The target is a DUF3168 domain-containing protein from Bacteroidota.

Target sequence: MKDIISNIQHIIATNSNIKYVDEDWGQLDDYSPNFPVQWPCCLIDITGGQFSNIGMDRSAKPQNRQEGDLAITLRVANLRLTNTSALAPIRQKDHVRSLHPLIEEIHQLIHGTSPVENGGKLMRSAFRRIRRDDGVQEYQIMYTMGVHNV

Starting minibinder: SNLEKVKQQVTEDVKKSFARIRQTIAGGGLTYEENALYSQQMVDRLKLKAEEKMKAAGLSKKEQEEVRKLLKEKEKEPLKKLKKLLEEVKKNQ

Computed backbone of the complex, before any changes:
């Protein structure tokens, strides 16, 4: 599971316009200088999973291996700067770099790809806007992927 | 009371707003001007949040003035620290 997050992090960080890509440690919710972020950002979490047994094999590691589906959530966020009089080009760039182009960029990079050798393909299952009162805009993008022989 | 409830909410809003400002500056990647703009937007929003909460709670004019005084009091030290932090950003830019 650690390799899943780090591989998705690597792909997005090296191939997108996202300035900060990391595992989600609460950086957007705990408001701490110990969790510094850059904008725009993408935070990655494995938010759930369902598993069933494949069969009985006591020689396997772990014994009685399983298969399942993981839920992977991406939080894509940026500052909302609303008053940039002398800095109008910056505000226009931030508007152009609103979350939708970034979400599409991420989707083109990871949808239909497998982040690990023995894993299924990432498939987007949903997205939603998260309304915030701290000057940050956020979308959550949900992906699923199958895992086998775990 | 409604007044005490609003006072607690305003105090928490100040704490959260300045914590987010500090987190954003600590992350880097923004110019002095961008950090200053975001910070000012957050500070201005504190006043709007307080006005909205006073209106929703049905506070009297005297109670509203008490909340406005509390807001100024609570933001005093965080604003001083913010000014110093922004000057540090400017010097390192």
């Amino acid at each position: 599971m650690k390799d899943i997050i780090s591989n998705i992090q690597h792909i997005i960080a090296t191939n997108s316009n996202i300035k900060y890509v990391d595992e989600d440690w609460g950086q957007l919710d705990d408001y701490s200088p110990n969790f510094p972020v850059q904008w725009p950002c993408c935070l990655i979490d494995i938010t759930g999973g369902q598993f069933s047994n494949i069969g009985m094999d006591r020689s396997a590691k772990p014994q009685n291996r399983q298969e399942g589906d993981l839920a992977i959530t991406l939080r894509v966020a940026n500052l909302r700067l609303t008053n940039t009089s002398a800095l109008a080009p910056i505000r226009q760039k931030d508007h152009v770099r609103s979350l939708h182009p970034l979400i599409e960029e991420i989707h083109q990079l990871i949808h239909g790809t497998s982040p690990v050798e023995n894993g299924g393909k990432l498939m987007r299952s949903a997205f939603r806007r998260i309304r915030r009162d701290d000057g940050v805009q956020e979308y959550q993008i949900m992906y699923t992927m199958g895992v086998h022989n775990v | 009371s409604n007044l005490e409830k609003v006072k607690q909410q305003v105090t928490e809003d100040v704490k959260k707003s300045f914590a987010r400002i500090r987190q954003t500056i600590a992350g880097g990647g923004l110019t002095y001007e961008e950090n200053a703009l975001y910070s000012q937007q957050m500070v201005d929003r504190l006043k709007l949040k307080a006005e909205e909460k006073m209106k929703a709670a049905g506070l009297s004019k005297k109670e509203q003035e008490e909340v406005r005084k509390l807001l100024k009091e609570k933001e005093k030290e965080p604003l001083k620290k913010l000014k110093k932090l922004l000057e540090e950003v400017k010097k390192n830019q």

All structures and binding outcomes here are computational estimates, and none has been measured.

The first design is L30I+Y38D+K49R. In the binder, Leu30 grazes target Leu79, and Lys49 forms a salt bridge with target Asp133. Binder Tyr38, on helix 2, rests on target Leu79, Leu81 and Gly135 and hydrogen-bonds to the Asp134 backbone. The replacements compromise predicted affinity. No reliable pose emerges, possibly because aspartate puts a charge against two leucines.

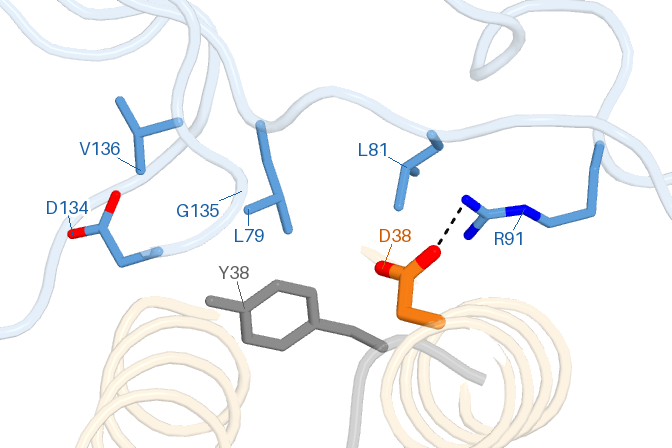
Y38D near target Leu79, Leu81 and Asp134, with the old side chain gray, the new one orange and target residues blue. Throughout, dashed lines are the polar contacts of just the one model drawn; only those that persist from model to model count as bonds in the text.

Q41M+M42H alters helix 2, where Gln41 touches target Leu81 and Met42 touches target Asp134. All told, the variant is predicted to bind far more weakly. It cannot be placed with confidence, so no contacts show which replacement is responsible.

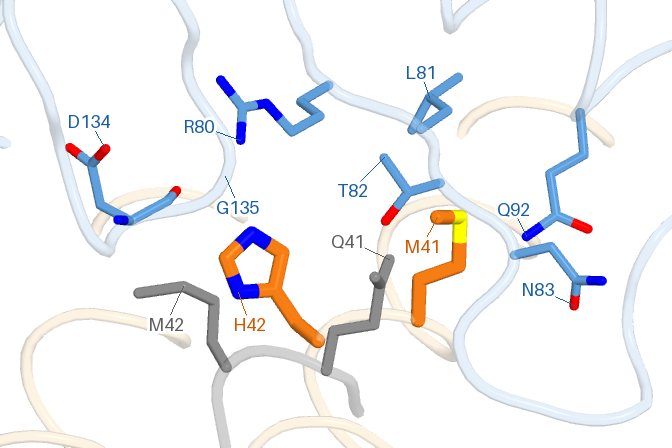
Q41M+M42H near target Leu81, Thr82 and Asp134.

A26E+L37E+K49R replaces Ala26, which lies against target Pro33, Leu37, which skims target Leu81, and the salt-bridging Lys49. In the model, this binder underperforms the parent sequence. Both glutamates make only glancing contact. Arg49 keeps a hydrogen bond to the target's Asp133 backbone but loses the salt bridge, and binder Gln23 leaves target Ser32. Either loss may contribute.

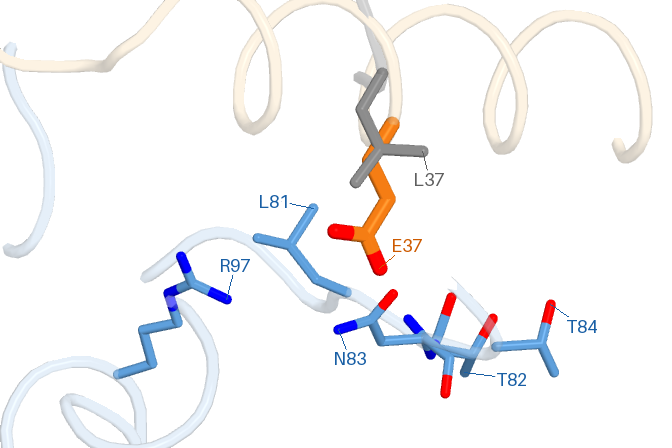
L37E near target Leu81, Thr82, Asn83 and Arg97.

R20Y+M42S changes two binder residues that meet target Asp134. Met42 leans on it, while Arg20, on helix 1, forms a salt bridge with it and also contacts target Leu28 and Tyr31. Relative to the parent sequence, computed affinity falls steeply. The pose is uncertain, but neither new side chain can replace arginine's charge pairing.

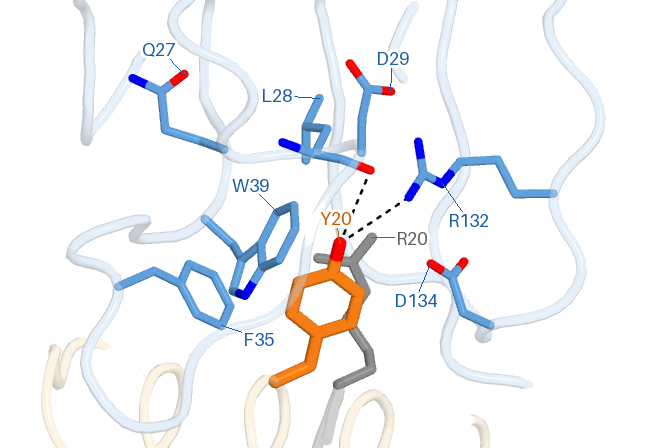
R20Y near target Leu28, Arg132 and Asp134.

A19L+A26K enlarges two helix 1 alanines, which touch target Tyr31 and Pro33 respectively. The variant shows essentially unchanged predicted binding and is not kept. Leu19 reaches both target residues and Lys26 meets target Pro36. Binder Gln23 gains target Pro36 and Val37 but loses Ser32, so the changes may offset one another.

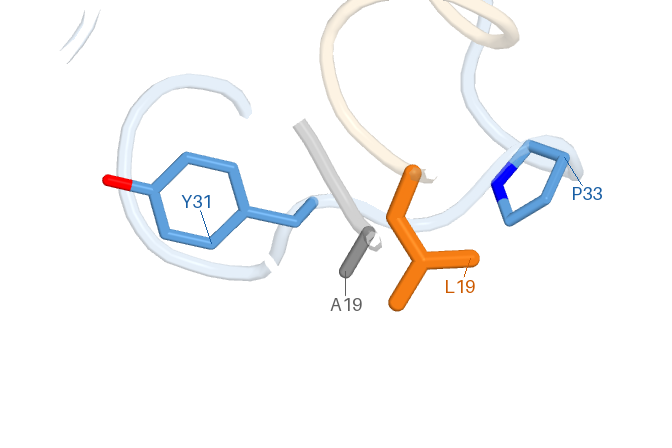
A19L beside target Tyr31 and Pro33.

A19P+Y38D replaces the binder's alanine beside target Tyr31 and its ring on target Leu79 and Leu81. The pair severely compromises modelled affinity, leaving no dependable pose. Proline probably disrupts helix 1, and aspartate is a poor match for a nonpolar patch.

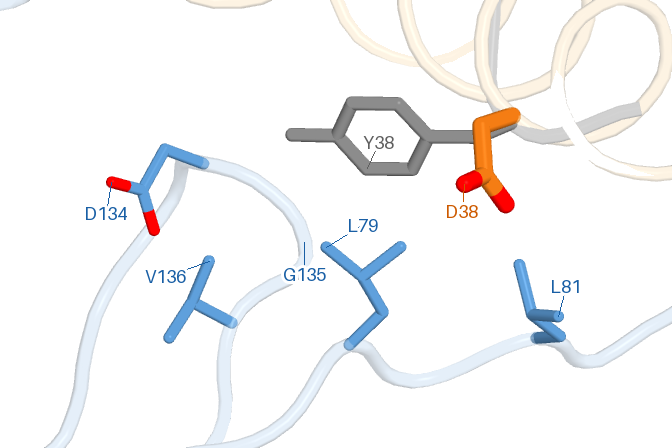
Y38D laid onto the parent's pose, near target Leu79, Leu81 and Asp134.

R22F+T24V changes two helix 1 residues that make light contact, Arg22 with target Pro33 and Thr24 with target Val37, Trp39 and Leu79. All told, the variant is predicted to bind more strongly, and it becomes the parent sequence. Phe22 now lies against target Pro33, and Val24 against target Trp39 and Leu79. Aromatic rings pair well with proline, and valine swaps threonine's hydroxyl for a methyl at nearly the same size, so both plausibly help.

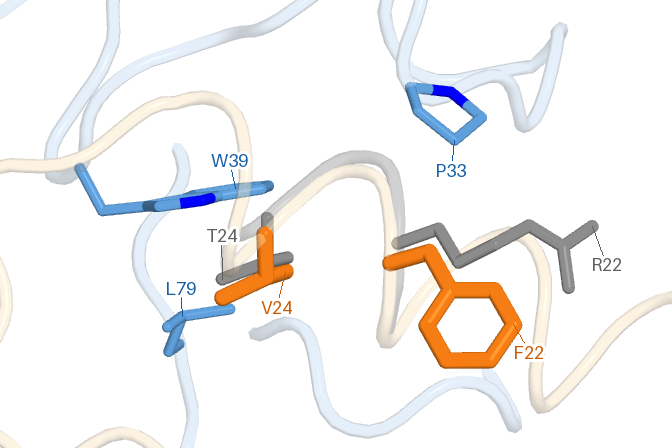
R22F+T24V with target Pro33, Trp39 and Leu79.

A19L+Y38R+K53Y revisits Ala19, by target Tyr31, and Tyr38, on the target's leucine pair, and also replaces Lys53, which has no stable contact. The binder is computed to underperform the parent sequence by a wide margin, and its placement is unresolved. Since Leu19 appears in an earlier neutral design, suspicion falls on the charge of Arg38.

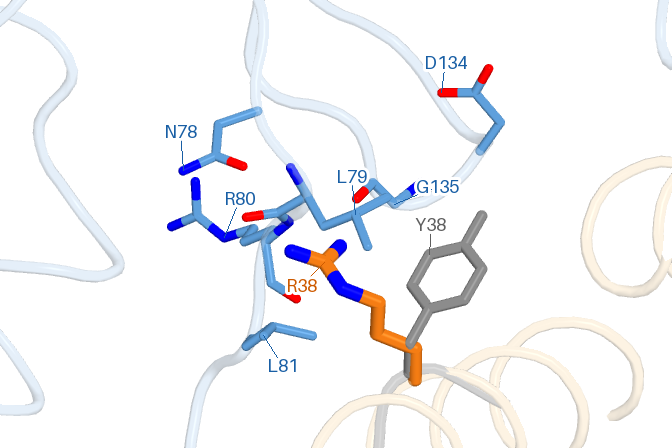
Y38R laid onto the parent's pose, near target Leu79, Arg80 and Leu81.

K5R+Y38F replaces Lys5, which has no lasting target contact, and removes the hydroxyl from Tyr38, a hydrogen-bond partner of the target's Asp134 backbone. Predicted affinity rises, and both replacements carry forward. Phe38 gives up that bond but still covers target Leu79, Leu81 and Gly135, while binder Arg20 gains target Val136. Arg5 remains unengaged, so the likelier explanation is that this patch prefers a wholly nonpolar ring.

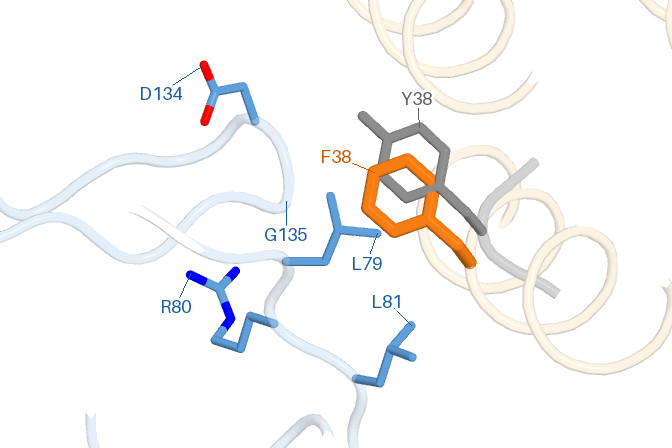
Y38F with target Leu79, Leu81, Asp134 and Gly135.

G27K+F38E+Q41R replaces that ring along with Gly27, whose backbone hydrogen-bonds to target Gln38, and Gln41, which now hydrogen-bonds to target Thr82. The variant shows greatly reduced binding in the model. The binder shifts, with Lys27 bonding to the target backbone at Phe35 and Val37 and Arg41 moving to target Thr84. Glu38 hardly reaches the target, and binder Val24 loses target Trp39. Removing the aromatic anchor may unsettle both helices.

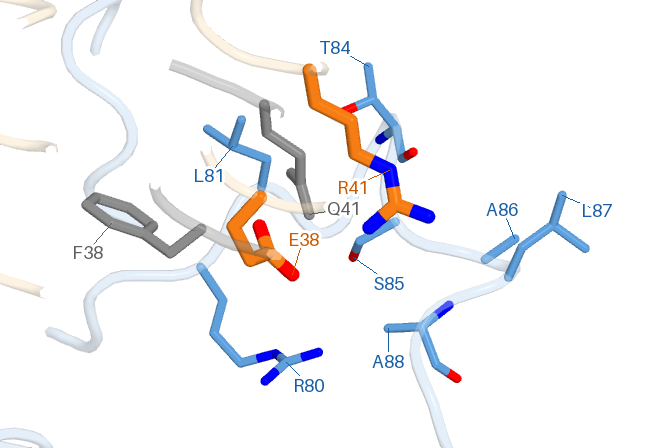
F38E+Q41R near target Arg80, Leu81, Thr84 and Ser85.

V24M+F38L exchanges Val24, on target Trp39 and Leu79, and Phe38, on the target's leucine pair, for other nonpolar residues. The replacements sharply compromise expected affinity, and no trustworthy pose results. Shape seems to matter as well as hydrophobicity: methionine may be too long, or leucine too small to stand in for a ring.

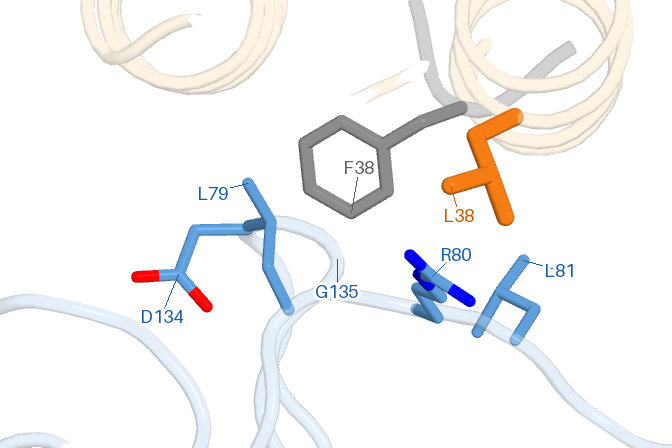
F38L near target Leu79, Leu81 and Gly135.

A19M+E33S changes Ala19, against target Tyr31, and Glu33, which brushes target Gln92. All told, the variant is predicted to bind about as well as the parent sequence, which stays. Met19 spreads over target Tyr31, Ser32 and Pro33, Ser33 makes no regular contact, and binder Arg20 loses its packing against target Leu28. Extra bulk at binder position 19 again appears to add little.

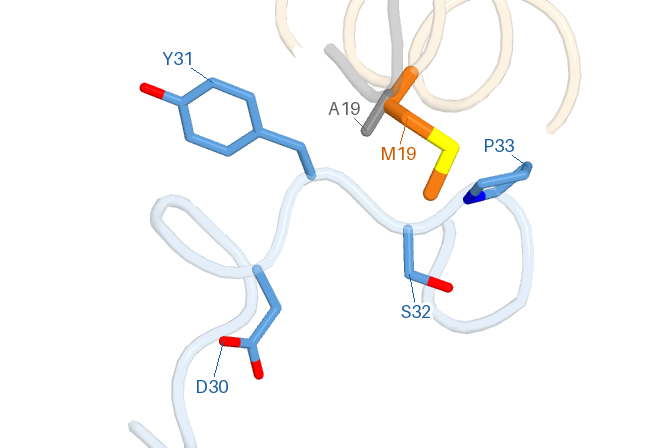
A19M with target Tyr31, Ser32 and Pro33.

A19N+N35H+M42R replaces the same alanine, the noncontacting Asn35, and Met42, which rests on target Asp134. The binder outperforms the parent sequence in the prediction and takes its place. Asn19 touches target Tyr31 and Ser32, His35 stays unengaged, and Arg42 lies along target Asp134 and Gly135. Binder Glu34 also picks up target Leu81. A positive charge may suit the target's acidic loop, although no new salt bridge appears and the three effects cannot be separated.

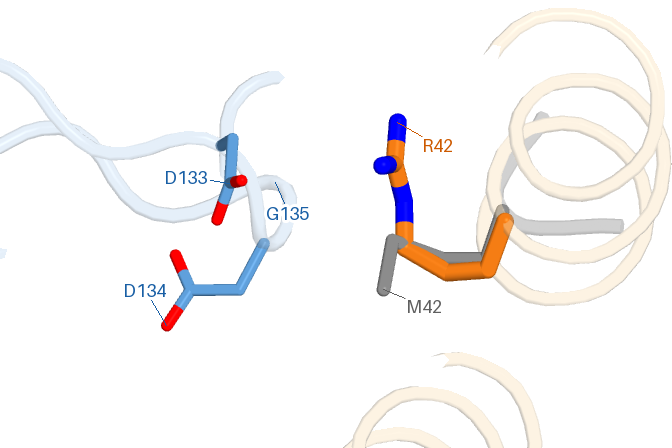
M42R beside target Asp133, Asp134 and Gly135.

N19H+F22L+K49E alters Asn19, on target Tyr31 and Ser32, Phe22, on target Pro33, and Lys49, paired with target Asp133. Modelled affinity falls far below that of the parent sequence. His19 hydrogen-bonds to the target's Tyr31 backbone, and Leu22 still meets target Pro33. Glu49, however, faces target Asp133 with a like charge, making repulsion in place of a salt bridge the likeliest cause.

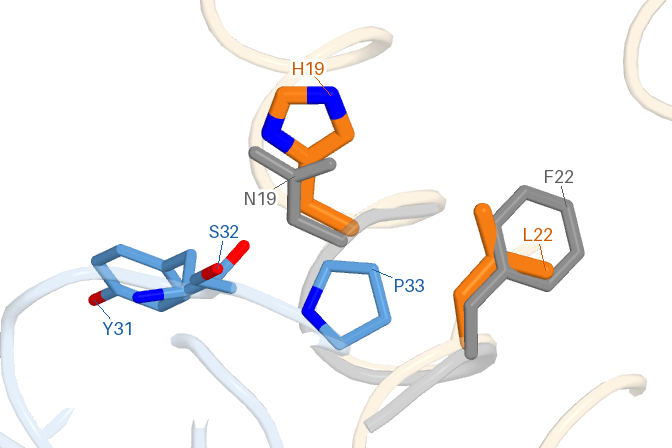
N19H+F22L with target Tyr31, Ser32 and Pro33.

A26G+E33R replaces Ala26, now only grazing target Pro33 and Pro36, and Glu33, now without a stable contact. The variant shows reduced predicted binding. Neither new residue engages the target much, while binder Arg20 regains target Leu28 and binder Gln23 loses target Ser32. These contacts give no clear explanation, though glycine may loosen helix 1.

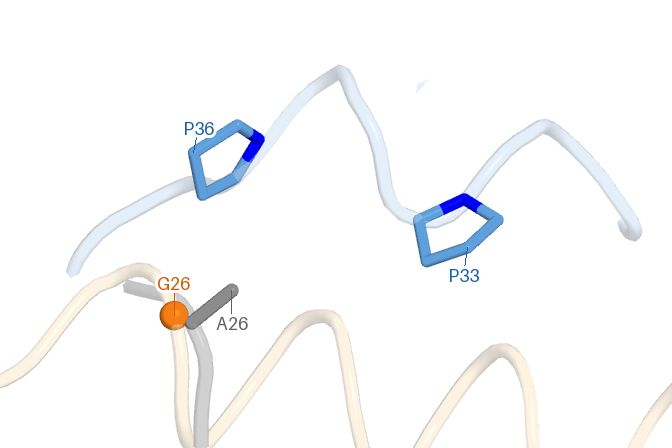
A26G near target Pro33 and Pro36.

R20K+K49H changes both of the binder's salt-bridging residues, Arg20 at target Asp134 and Lys49 at target Asp133. The pair heavily compromises computed affinity. Lys20 keeps its salt bridge but loses the hydrogen bond to the target's Leu28 backbone and the packing against Tyr31 and Val136. His49 scarcely reaches target Asp133. Both losses probably count.

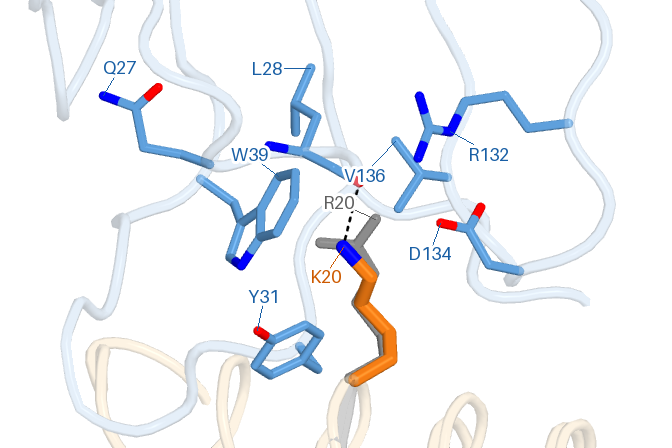
R20K near target Leu28, Tyr31, Asp134 and Val136.

N19T+K49E replaces Asn19, beside target Tyr31 and Ser32, and reverses the charge facing target Asp133. All told, the variant is expected to bind much more weakly. Thr19 retains only target Tyr31, and Glu49 holds no steady contact. This second large drop with K49E points to the lost salt bridge, although binder position 19 changes both times.

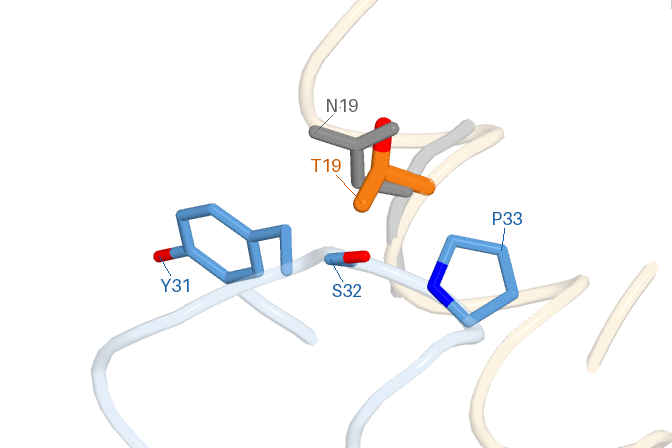
N19T near target Tyr31, Ser32 and Pro33.

The best design carries K5R+A19N+R22F+T24V+N35H+Y38F+M42R. It has a confidently modelled interface and is predicted to bind far better than the start.

Final sequence: SNLERVKQQVTEDVKKSFNRIFQVIAGGGLTYEEHALFSQQRVDRLKLKAEEKMKAAGLSKKEQEEVRKLLKEKEKEPLKKLKKLLEEVKKNQ

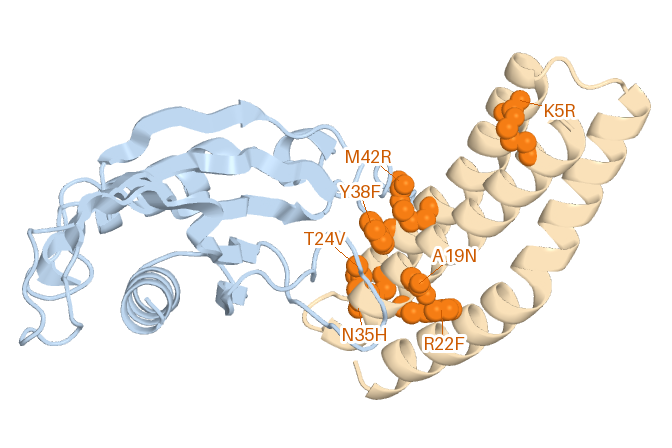
The whole final complex, with the target pale blue, the binder pale orange and side chains that differ from the start as orange spheres.

The predictions favor a binder that combines closely fitted nonpolar contacts with positive charge along the target's acidic loop, though every design changes several residues, so individual roles are inferred. The nonpolar contacts come from binder Phe38 on target Leu79 and Leu81, a compact Val24 on target Trp39 and Leu79, and Phe22 on target Pro33. The charge comes from binder Arg20, Arg42 and Lys49 around target Asp133 and Asp134. Binder Gln23, Gly27 and Gln41 supply hydrogen bonds, and position 19 accepts several side chains, with asparagine in the best design.

On the binder, the predictions disfavor any charge at position 38, an acid at 49, and proline at 19 or glycine at 26 in helix 1. Even conservative replacements of Arg20, Lys49 or the Val24 and Phe38 pair appear only in designs predicted to bind more weakly.